# Fitting a nanobody to YedF

An arginine stands out on one strand of the bacterial sulfurtransferase-like selenium metabolism protein YedF, offering a binder both a charged tip and a long stalk to lean on. Isoleucines lie beside it, and neighboring helices supply acidic side chains.

The target sequence is: MPMPDSETVLLIPRYGMGNAEPDLQLKVMSTYLKLLDENNLLPAIICFYTEGVKLTVEGSPVLDVLQSLEAKGVRIIVCVNCLTYYDLSDKFRVGIECGLTDIIEAQWHASKVLSL

The starting nanobody (VHH) is: QVQLQESGGGLVAAGGSLRLSCAASGNISSAYEMGWYRQAPGKERELVASIWSPHSIYYADSVKGRFTISRDNAKNTVYLAMASLKPEDTAVYYCAAASIFNLGGGPLTADKYDYWGQGTQVTVSS

Predicted starting complex, target first:
């Protein structure tokens, strides 16, 4: 069974990847995550915060791929205050609610941090 | 510091059911993977089940289909529902917690768990 790369943490602060039209940003994010899953390029932790938390809730186009990554041992943490801000606390469907302290700890323990 | 307290153990007839609970208190965050271990007399501790989220659960082959692990992060509690119990399930059951920030890339072994409960006895009579 593939093992997550203990040195890599992903940060996902947006509902999409890069800076472009919203639908392109979301399409690129969806493709990126799908390719990680399909090729077993597994970060140790994925942190979702601010607008990125919307990717972890009911109706998200990437929810199934995130759940697949988590089943492979990727640890997904989701900013609790951000979910509360958007009134999404009862709708998230992947990962565990965590505070900003946990996101900082993920960043400081990682050898490689990729912000998407 | 984190304290883990098991409850729900006891004596039960073969074929019966028990539900173990593990309450976590102290300075614990949700960024812990929770697990249940057991130790029968004269044997080493063995991992029974572990859980990160509903989509990241492990079961030992000896308990698959009979035991269910779950967690309630609002209550800082993890549960082990045990059904179809057999005499060979007799053991002291321990709750354990491992920080996800210190796991590394290797398998989740007992030495990776930072905190342990004191254990609760489960005895299954024939």
């Amino acid at each position: 069974m593939p093992m997550p790369d203990s040195e890599t943490v992903l940060l996902i602060p947006r509902y999409g990847m890069g800076n472009a039209e919203p639908d392109l940003q979301l399409k690129v994010m969806s493709t990126y995550l799908k390719l990680l899953d399909e090729n077993n390029l597994l970060p140790a932790i994925i942190c979702f915060y601010t607008e990125g938390v919307k990717l972890t809730v009911e109706g998200s186009p990437v929810l199934d791929v995130l759940q697949s990554l988590e089943a492979k041992g990727v640890r997904i943490i989701v900013c609790v205050n951000c979910l509360t801000y958007y009134d999404l606390s009862d709708k998230f469907r992947v990962g565990i609610e965590c505070g900003l302290t946990d996101i900082i700890e993920a960043q400081w323990h990682a050898s490689k941090v990729l912000s998407l | 510091q984190v304290q883990l307290q098991e409850s729900g153990g006891g004596l039960v007839a073969a074929g019966g059911s028990l539900r173990l609970s593990c309450a976590a208190s102290g300075n614990i965050s949700s960024a812990y993977e929770m697990g249940w271990y057991r130790q029968a007399p004269g044997k080493e501790r063995e991992l029974v089940a572990s859980i990160w989220s509903p989509h990241s659960i492990y079961y030992a082959d000896s308990v698959k289909g009979r035991f269910t692990i779950s967690r309630d992060n609002a209550k800082n509690t993890v549960y082990l529902a045990m059904a179809s119990l057999k005499p060979e399930d007799t053991a002291v059951y321990y709750c354990a917690a491992a920080s996800i920030f210190n796991l590394g890339g290797g398998p989740l072994t007992a030495d990776k768990y930072d905190y342990w409960g004191q254990g609760t006895q489960v005895t299954v009579s024939s």

Every structure and binding outcome here is computed, with no experiment behind it. Residues are numbered sequentially along each chain, not by an antibody scheme.

That arginine is the target's Arg75. It starts in a salt bridge with the binder's Glu33, while the binder's Trp52 and Ile100 rest against it. Each round alters the incumbent, the best design so far, and is judged against it.

## Round 1: T109N

The binder's Thr109, in CDR3, has no steady contact with the target. Does changing it to asparagine matter?

Result: The variant is predicted to bind worse, and Thr109 stays. No reliable pose emerges. The contacts do not explain the loss, though an effect on loop shape is possible.

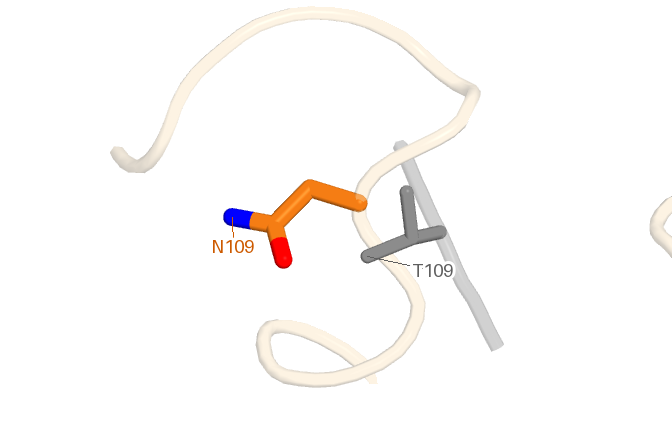
T109N is shown with the old side chain gray and the new one orange; target residues, blue in other close-ups, are too distant to appear. Throughout, dashed lines are the polar contacts of just the one model drawn; some don't hold up in repeat predictions, and the text doesn't count them.

## Round 2: S56A

In CDR2, the binder's Ser56 lies against the target's Glu70. What happens when alanine removes its hydroxyl?

Result: Predicted affinity increases, and S56A enters the incumbent. Ala56 still rests on Glu70. The serine made no hydrogen bond to the target, so a methyl group may supply the same contact without the cost of partly burying a polar group.

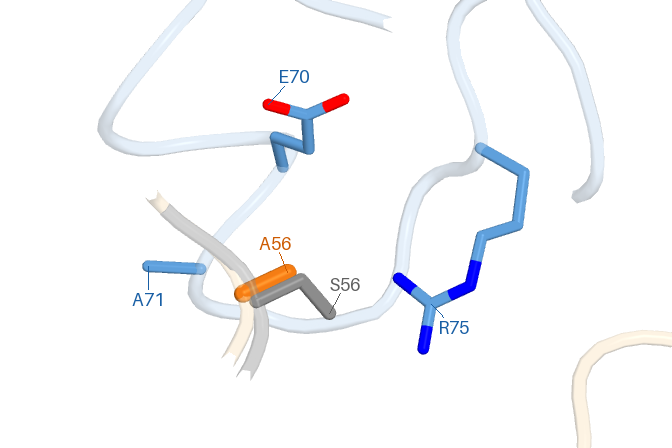
S56A is shown with the target's Glu70, Ala71 and Arg75.

## Round 3: S53I

Another CDR2 serine, Ser53, hydrogen bonds to the target's Glu70. How does isoleucine fare in its place?

Result: It comes out far behind in the prediction, so Ser53 remains. The variant cannot be placed on the target with confidence. Isoleucine has no hydroxyl to offer the carboxylate, a likely cause, and its bulk may add crowding.

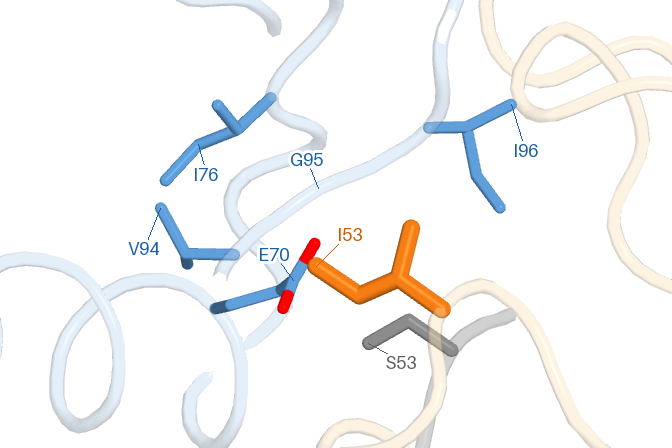
S53I is laid onto the earlier pose, near the target's Glu70, Gly95 and Ile96.

## Round 4: H55W

The binder's His55, also in CDR2, lies against the target's Gln67 and hydrogen bonds to it and to the backbone of the target's Arg93. What does substitution by tryptophan do?

Result: The predicted effect is strongly negative, and His55 is kept. No dependable binding arrangement is found. Tryptophan can still donate a hydrogen bond, but its larger ring system probably cannot reproduce the fit of the compact, polar imidazole.

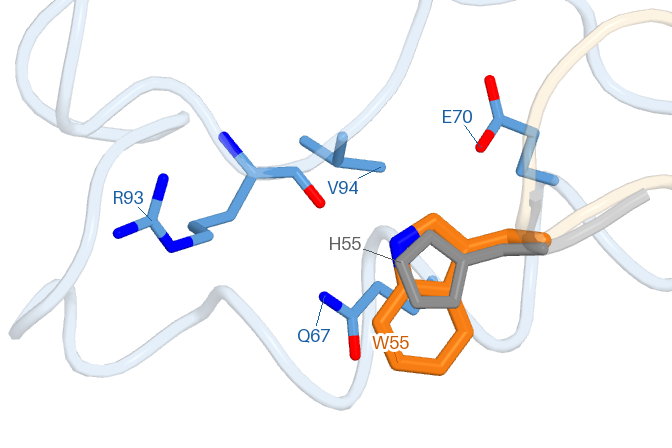
H55W is laid onto the earlier pose, beside the target's Gln67, Glu70, Arg93 and Val94.

## Round 5: A56G

The binder's Ala56 rests on the target's Glu70. What follows if glycine takes away its methyl group?

Result: Predicted affinity decreases, leaving Ala56 in place. Gly56 only grazes Glu70, and the binder shifts. Its Trp52 loses the hydrogen bond to Glu70 and the packing against the target's Glu70 and Ile77, meeting the target's Gly73 instead. The binder's Leu103 reaches the target's Ala44 and Ile45. The methyl probably helps seat CDR2, which glycine may also make too flexible.

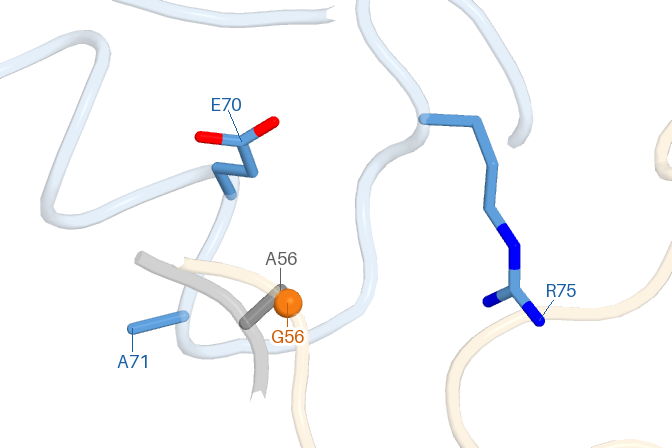
A56G is shown with the target's Glu70, Ala71 and Arg75.

## Round 6: H55L

Leucine, aliphatic and closer to histidine in size, now replaces the binder's His55, the hydrogen-bond partner of the target's Gln67 and Arg93 backbone. How does it compare?

Result: This variant is predicted to bind far worse, and the incumbent stands. As with tryptophan, there is no trustworthy pose. Together, the two substitutions suggest that hydrophobic bulk cannot stand in for histidine's shape and polarity.

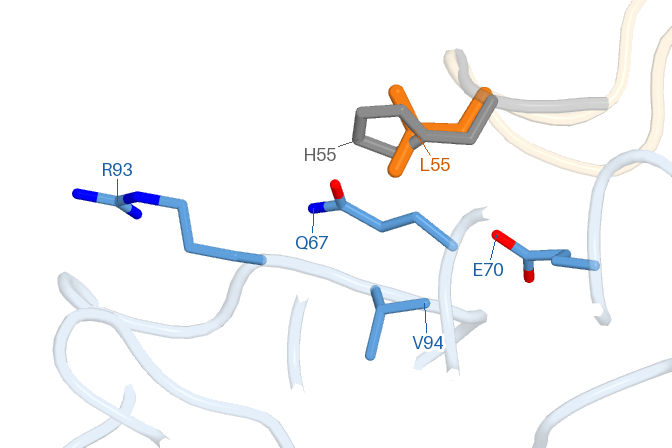
H55L is laid onto the earlier pose, beside the target's Gln67, Glu70, Arg93 and Val94.

## Round 7: I100E

In CDR3, the binder's Ile100 presses against the target's Ile45 and Arg75. What is the effect of putting glutamate next to that arginine?

Result: Predicted affinity decreases sharply, so Ile100 is retained. The modelled complex is too uncertain to assign contacts. The position appears to need nonpolar packing, and burying a carboxylate against Ile45 would probably cost more than attraction to Arg75 repays, especially as the binder's Glu33 already pairs with that charge.

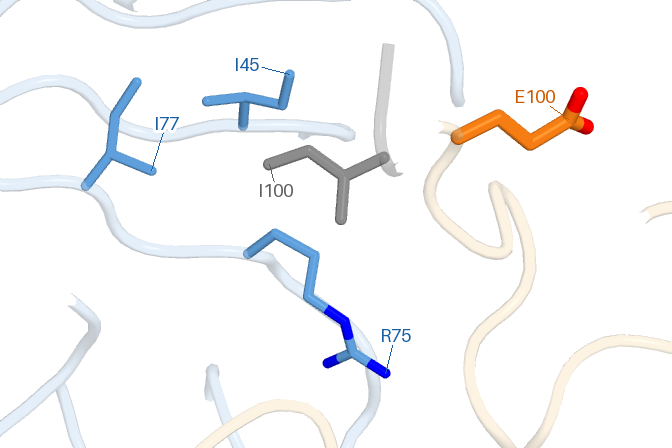
I100E is laid onto the earlier pose, with the target's Ile45, Arg75 and Ile77.

## Round 8: S30E and S53I

The binder's Ser30, in CDR1, only brushes the target's Asp102 in the incumbent, while its Ser53 hydrogen bonds to the target's Glu70. What happens when they become glutamate and isoleucine, respectively?

Result: The pair comes out far behind in the prediction, and neither substitution is kept. No convincing pose appears. S53I alone was already enough for a large predicted loss, so the contribution of S30E cannot be read from this round.

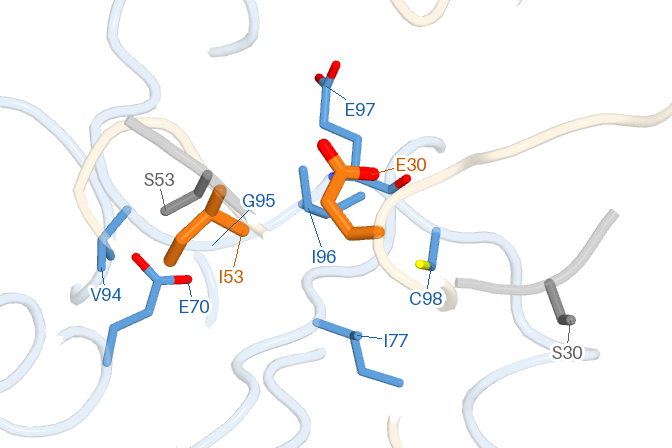
S30E and S53I are laid onto the earlier pose, near the target's Glu70, Ile77, Ile96 and Glu97.

## Round 9: W52Y and G104L

The binder's Trp52, in CDR2, hydrogen bonds to the target's Glu70 and covers its Glu70, Arg75, Ile77 and Ile96. In CDR3, Gly104 scarcely reaches the target's Ser6. How do tyrosine at 52 and leucine at 104 fare together?

Result: The new design is predicted to bind better and becomes the incumbent. Tyr52 keeps the packing against Glu70, Arg75 and Ile96, and hydrogen bonds to the target's Ile76 backbone. Leu104 settles against the target's Val9, Ile45 and His109.

Elsewhere, the binder's Phe101 and Leu103 gain contact with the target's Ile77 and Arg75, respectively. Its His55 trades the bond to the target's Arg93 for a backbone-to-backbone hydrogen bond with the target's Ala71. Either tyrosine's new bond or leucine's nonpolar coverage could explain the gain, and this round cannot separate them.

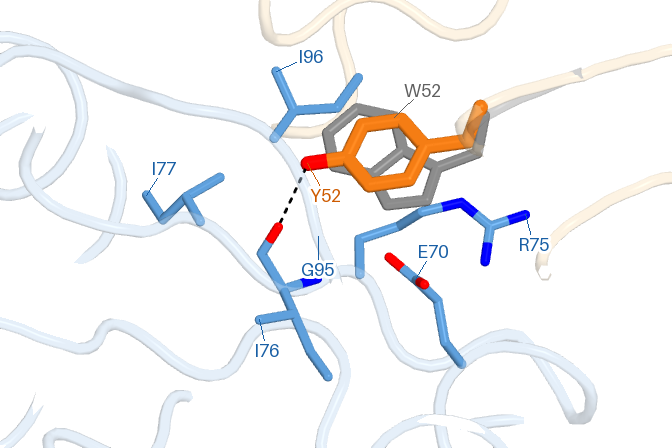
W52Y is shown among the target's Glu70, Arg75, Ile76, Ile77 and Ile96.

## Round 10: A31Q

The binder's Ala31, in CDR1, makes only glancing contact with the target's Asp102. What does the longer, polar glutamine do here?

Result: The predicted effect is large and negative, and the substitution is dropped. Gln31 does lie against Asp102 and hydrogen bond to it, but the binder's Ile100 loses the target's Ile45. Making room for glutamine may disturb hydrophobic packing that is worth more than the added bond.

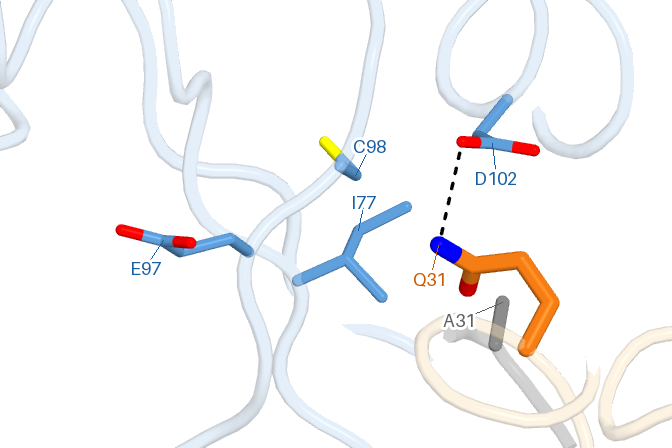
A31Q is shown with the target's Ile77, Glu97, Cys98 and Asp102.

## Round 11: S53T

Threonine keeps the hydroxyl with which the binder's Ser53 engages the target's Glu70, and adds a methyl. Where does that leave the design?

Result: Predicted affinity is about the same, and the incumbent keeps serine. Thr53 preserves the hydrogen bond and adds packing against the target's Glu70, Gly95 and Ile96, to no clear benefit. Since threonine is branched too, isoleucine's trouble was more likely its missing hydroxyl or greater size.

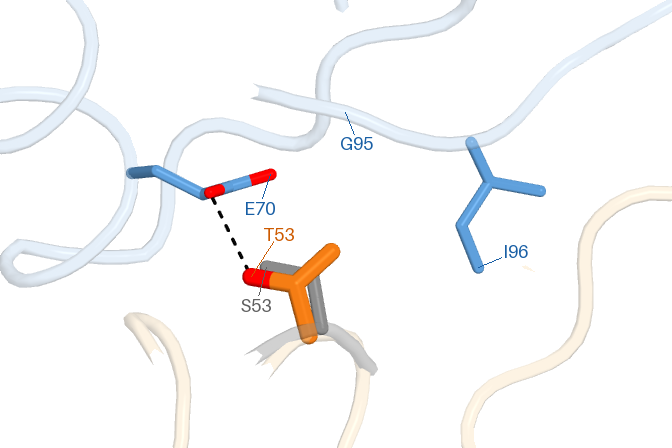
S53T is shown with the target's Glu70, Gly95 and Ile96.

## Round 12: A31P

The binder's Ala31, still just skimming the target's Asp102, now becomes proline. What comes of placing a rigid ring in CDR1?

Result: Proline comes out ahead in the prediction and is carried forward. Pro31 fits against the target's Ile77 and Asp102. Unlike glutamine, it adds contact with none lost elsewhere, plausibly because its compact ring suits the space. It may also steady the loop.

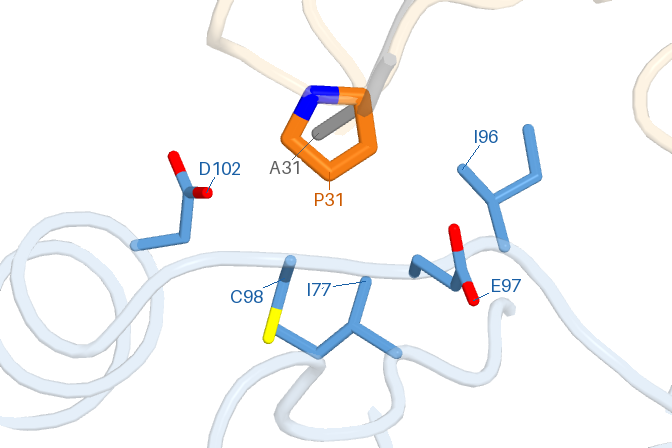
A31P is shown with the target's Ile77, Ile96, Cys98 and Asp102.

## Round 13: P107R

In CDR3, the binder's Pro107 sits against the target's Met3. How does arginine compare?

Result: The variant is predicted to bind worse, so Pro107 stays. Arg107 also lies against Met3, and the contacts therefore leave the difference unexplained. Losing proline's restraint on the backbone is one possibility.

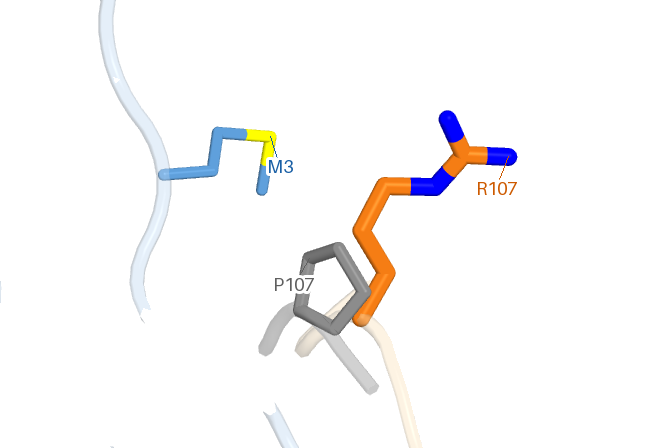
P107R is shown beside the target's Met3.

## Round 14: L104G

The binder's Leu104 touches the target's Val9, Ile45 and His109. What happens if it returns to glycine while the binder keeps Tyr52?

Result: Predicted affinity decreases, and Leu104 is retained. Gly104 makes a backbone hydrogen bond to the target's Ser6, but leucine's packing is gone. The binder's Phe101 also loses the target's Ile77, and its Leu103 loses Arg75. This isolates a contribution from leucine, probably through covering nonpolar surface and positioning its CDR3 neighbors.

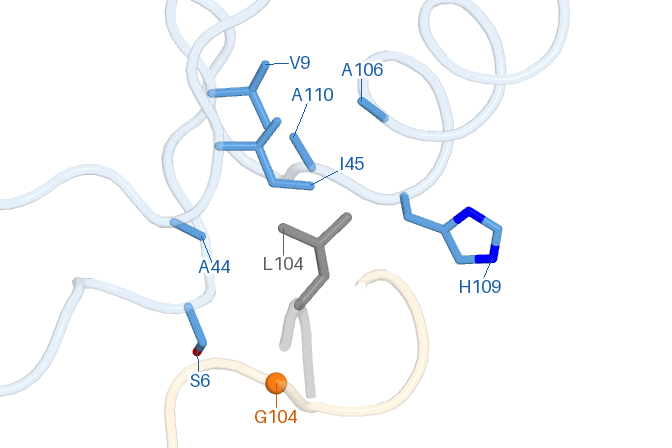
L104G is shown with the target's Ser6, Val9, Ile45 and His109.

## Round 15: Y52W

The binder's Tyr52 lies across the target's Glu70, Arg75, Gly95 and Ile96 and hydrogen bonds to its Ile76 backbone. What does restoring tryptophan do, with the binder's Leu104 still present?

Result: The predicted effect is negative, so Tyr52 remains. Trp52 regains its bond to Glu70 and its contact with the target's Ile77, but gives up Gly95 and the Ile76 bond. Tyrosine's hydroxyl may satisfy a backbone group that tryptophan leaves unpaired. Each substitution from round 9 now has support of its own.

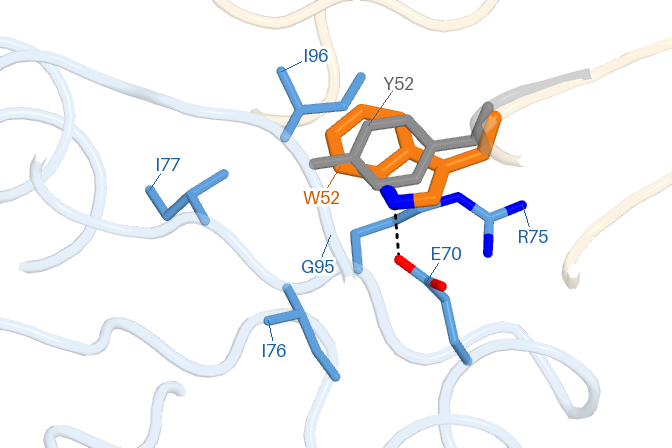
Y52W is shown among the target's Glu70, Arg75, Ile76, Ile77 and Ile96.

## Round 16: F101I

In CDR3, the binder's Phe101 spans the target's strand residues Ile45 and Ile77 and helix residues Asp102, Glu105 and Ala106. How does isoleucine, another hydrophobic residue, fare here?

Result: It is predicted to bind far worse, and Phe101 is kept. The variant finds no well-defined placement. A shorter, branched side chain probably cannot bridge strands and helix as the broad, flat ring does.

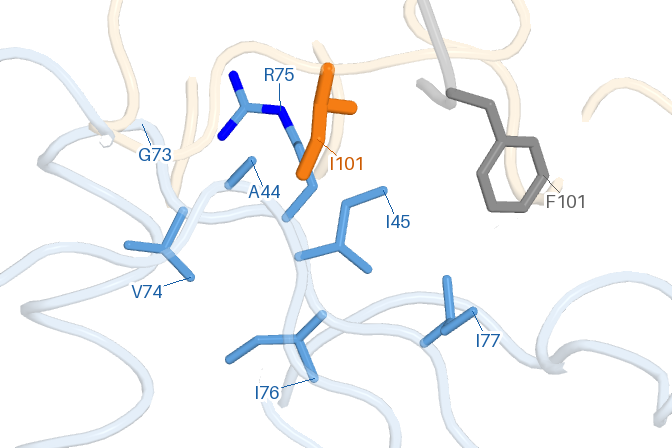
F101I is laid onto the earlier pose, with the target's Ala44, Ile45, Arg75 and Ile77.

## Round 17: Y32K

The binder's Tyr32, in CDR1, has only marginal contact with the target's Ile96. What happens when lysine brings a positive charge to this spot?

Result: Lysine comes out behind in the prediction, and Tyr32 stays. Lys32 forms a salt bridge with the target's Asp102 and lies along its Ile96 and Cys98, but the binder moves. Its Phe101 picks up the target's Arg75, and its Leu103 the target's Glu105 and His109. Meanwhile, the binder's Pro31 leaves the target's Ile77 and Asp102, and the binder's Ile100 leaves the target's Ile45. The lost packing seems to outweigh the new charge pair.

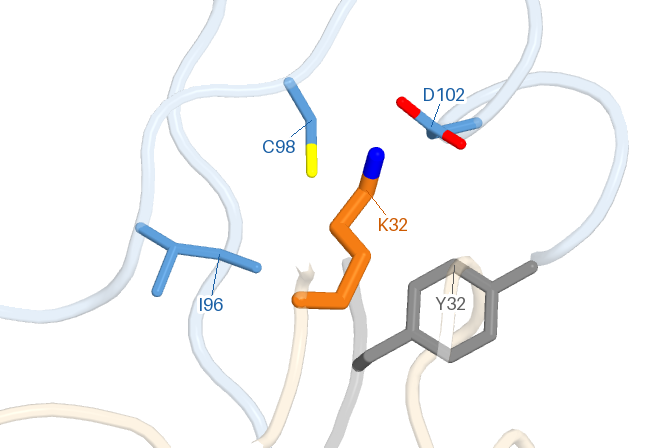
Y32K is shown with the target's Ile96, Cys98 and Asp102.

## What YedF wants from a binder

The best design overall carries A31P, W52Y, S56A and G104L. It is predicted to bind far better than the starting nanobody, with moderate confidence in the modelled interface.

Its sequence is: QVQLQESGGGLVAAGGSLRLSCAASGNISSPYEMGWYRQAPGKERELVASIYSPHAIYYADSVKGRFTISRDNAKNTVYLAMASLKPEDTAVYYCAAASIFNLLGGPLTADKYDYWGQGTQVTVSS

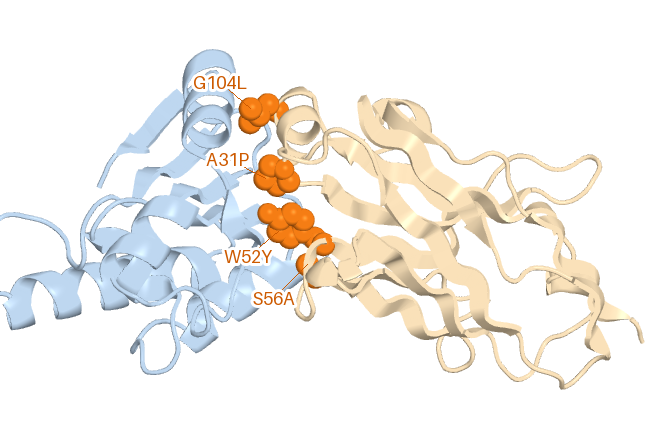
The whole final complex shows the target in pale blue and the binder in pale orange, with side chains that differ from the start as orange spheres.

The predictions favor nonpolar coverage of the target's strands around Ile45, Arg75 and Ile77. On the binder, that means an aliphatic Ile100, an aromatic Phe101, Leu104 reaching toward the target's Val9, and a compact Pro31. The binder's Glu33 and Leu103 also engage Arg75, though neither is varied here.

Near the target's Gln67 and Glu70, the predictions favor a closely fitted CDR2: tyrosine at 52 to reach the target's backbone, a small hydroxyl-bearing serine or threonine at 53, histidine at 55 and alanine at 56.

They disfavor a negative charge at binder position 100, isoleucine in place of the ring at 101, bulky hydrophobic residues at 53 or 55, and glycine at 56 or 104. The binder's Pro107 and Thr109 also do better than the replacements tried, for unclear reasons. Glutamine at 31 and lysine at 32 suggest a broader caution: the predictions favor keeping the binder's Ile100 against the target's Ile45 over gaining a polar bond to its Asp102.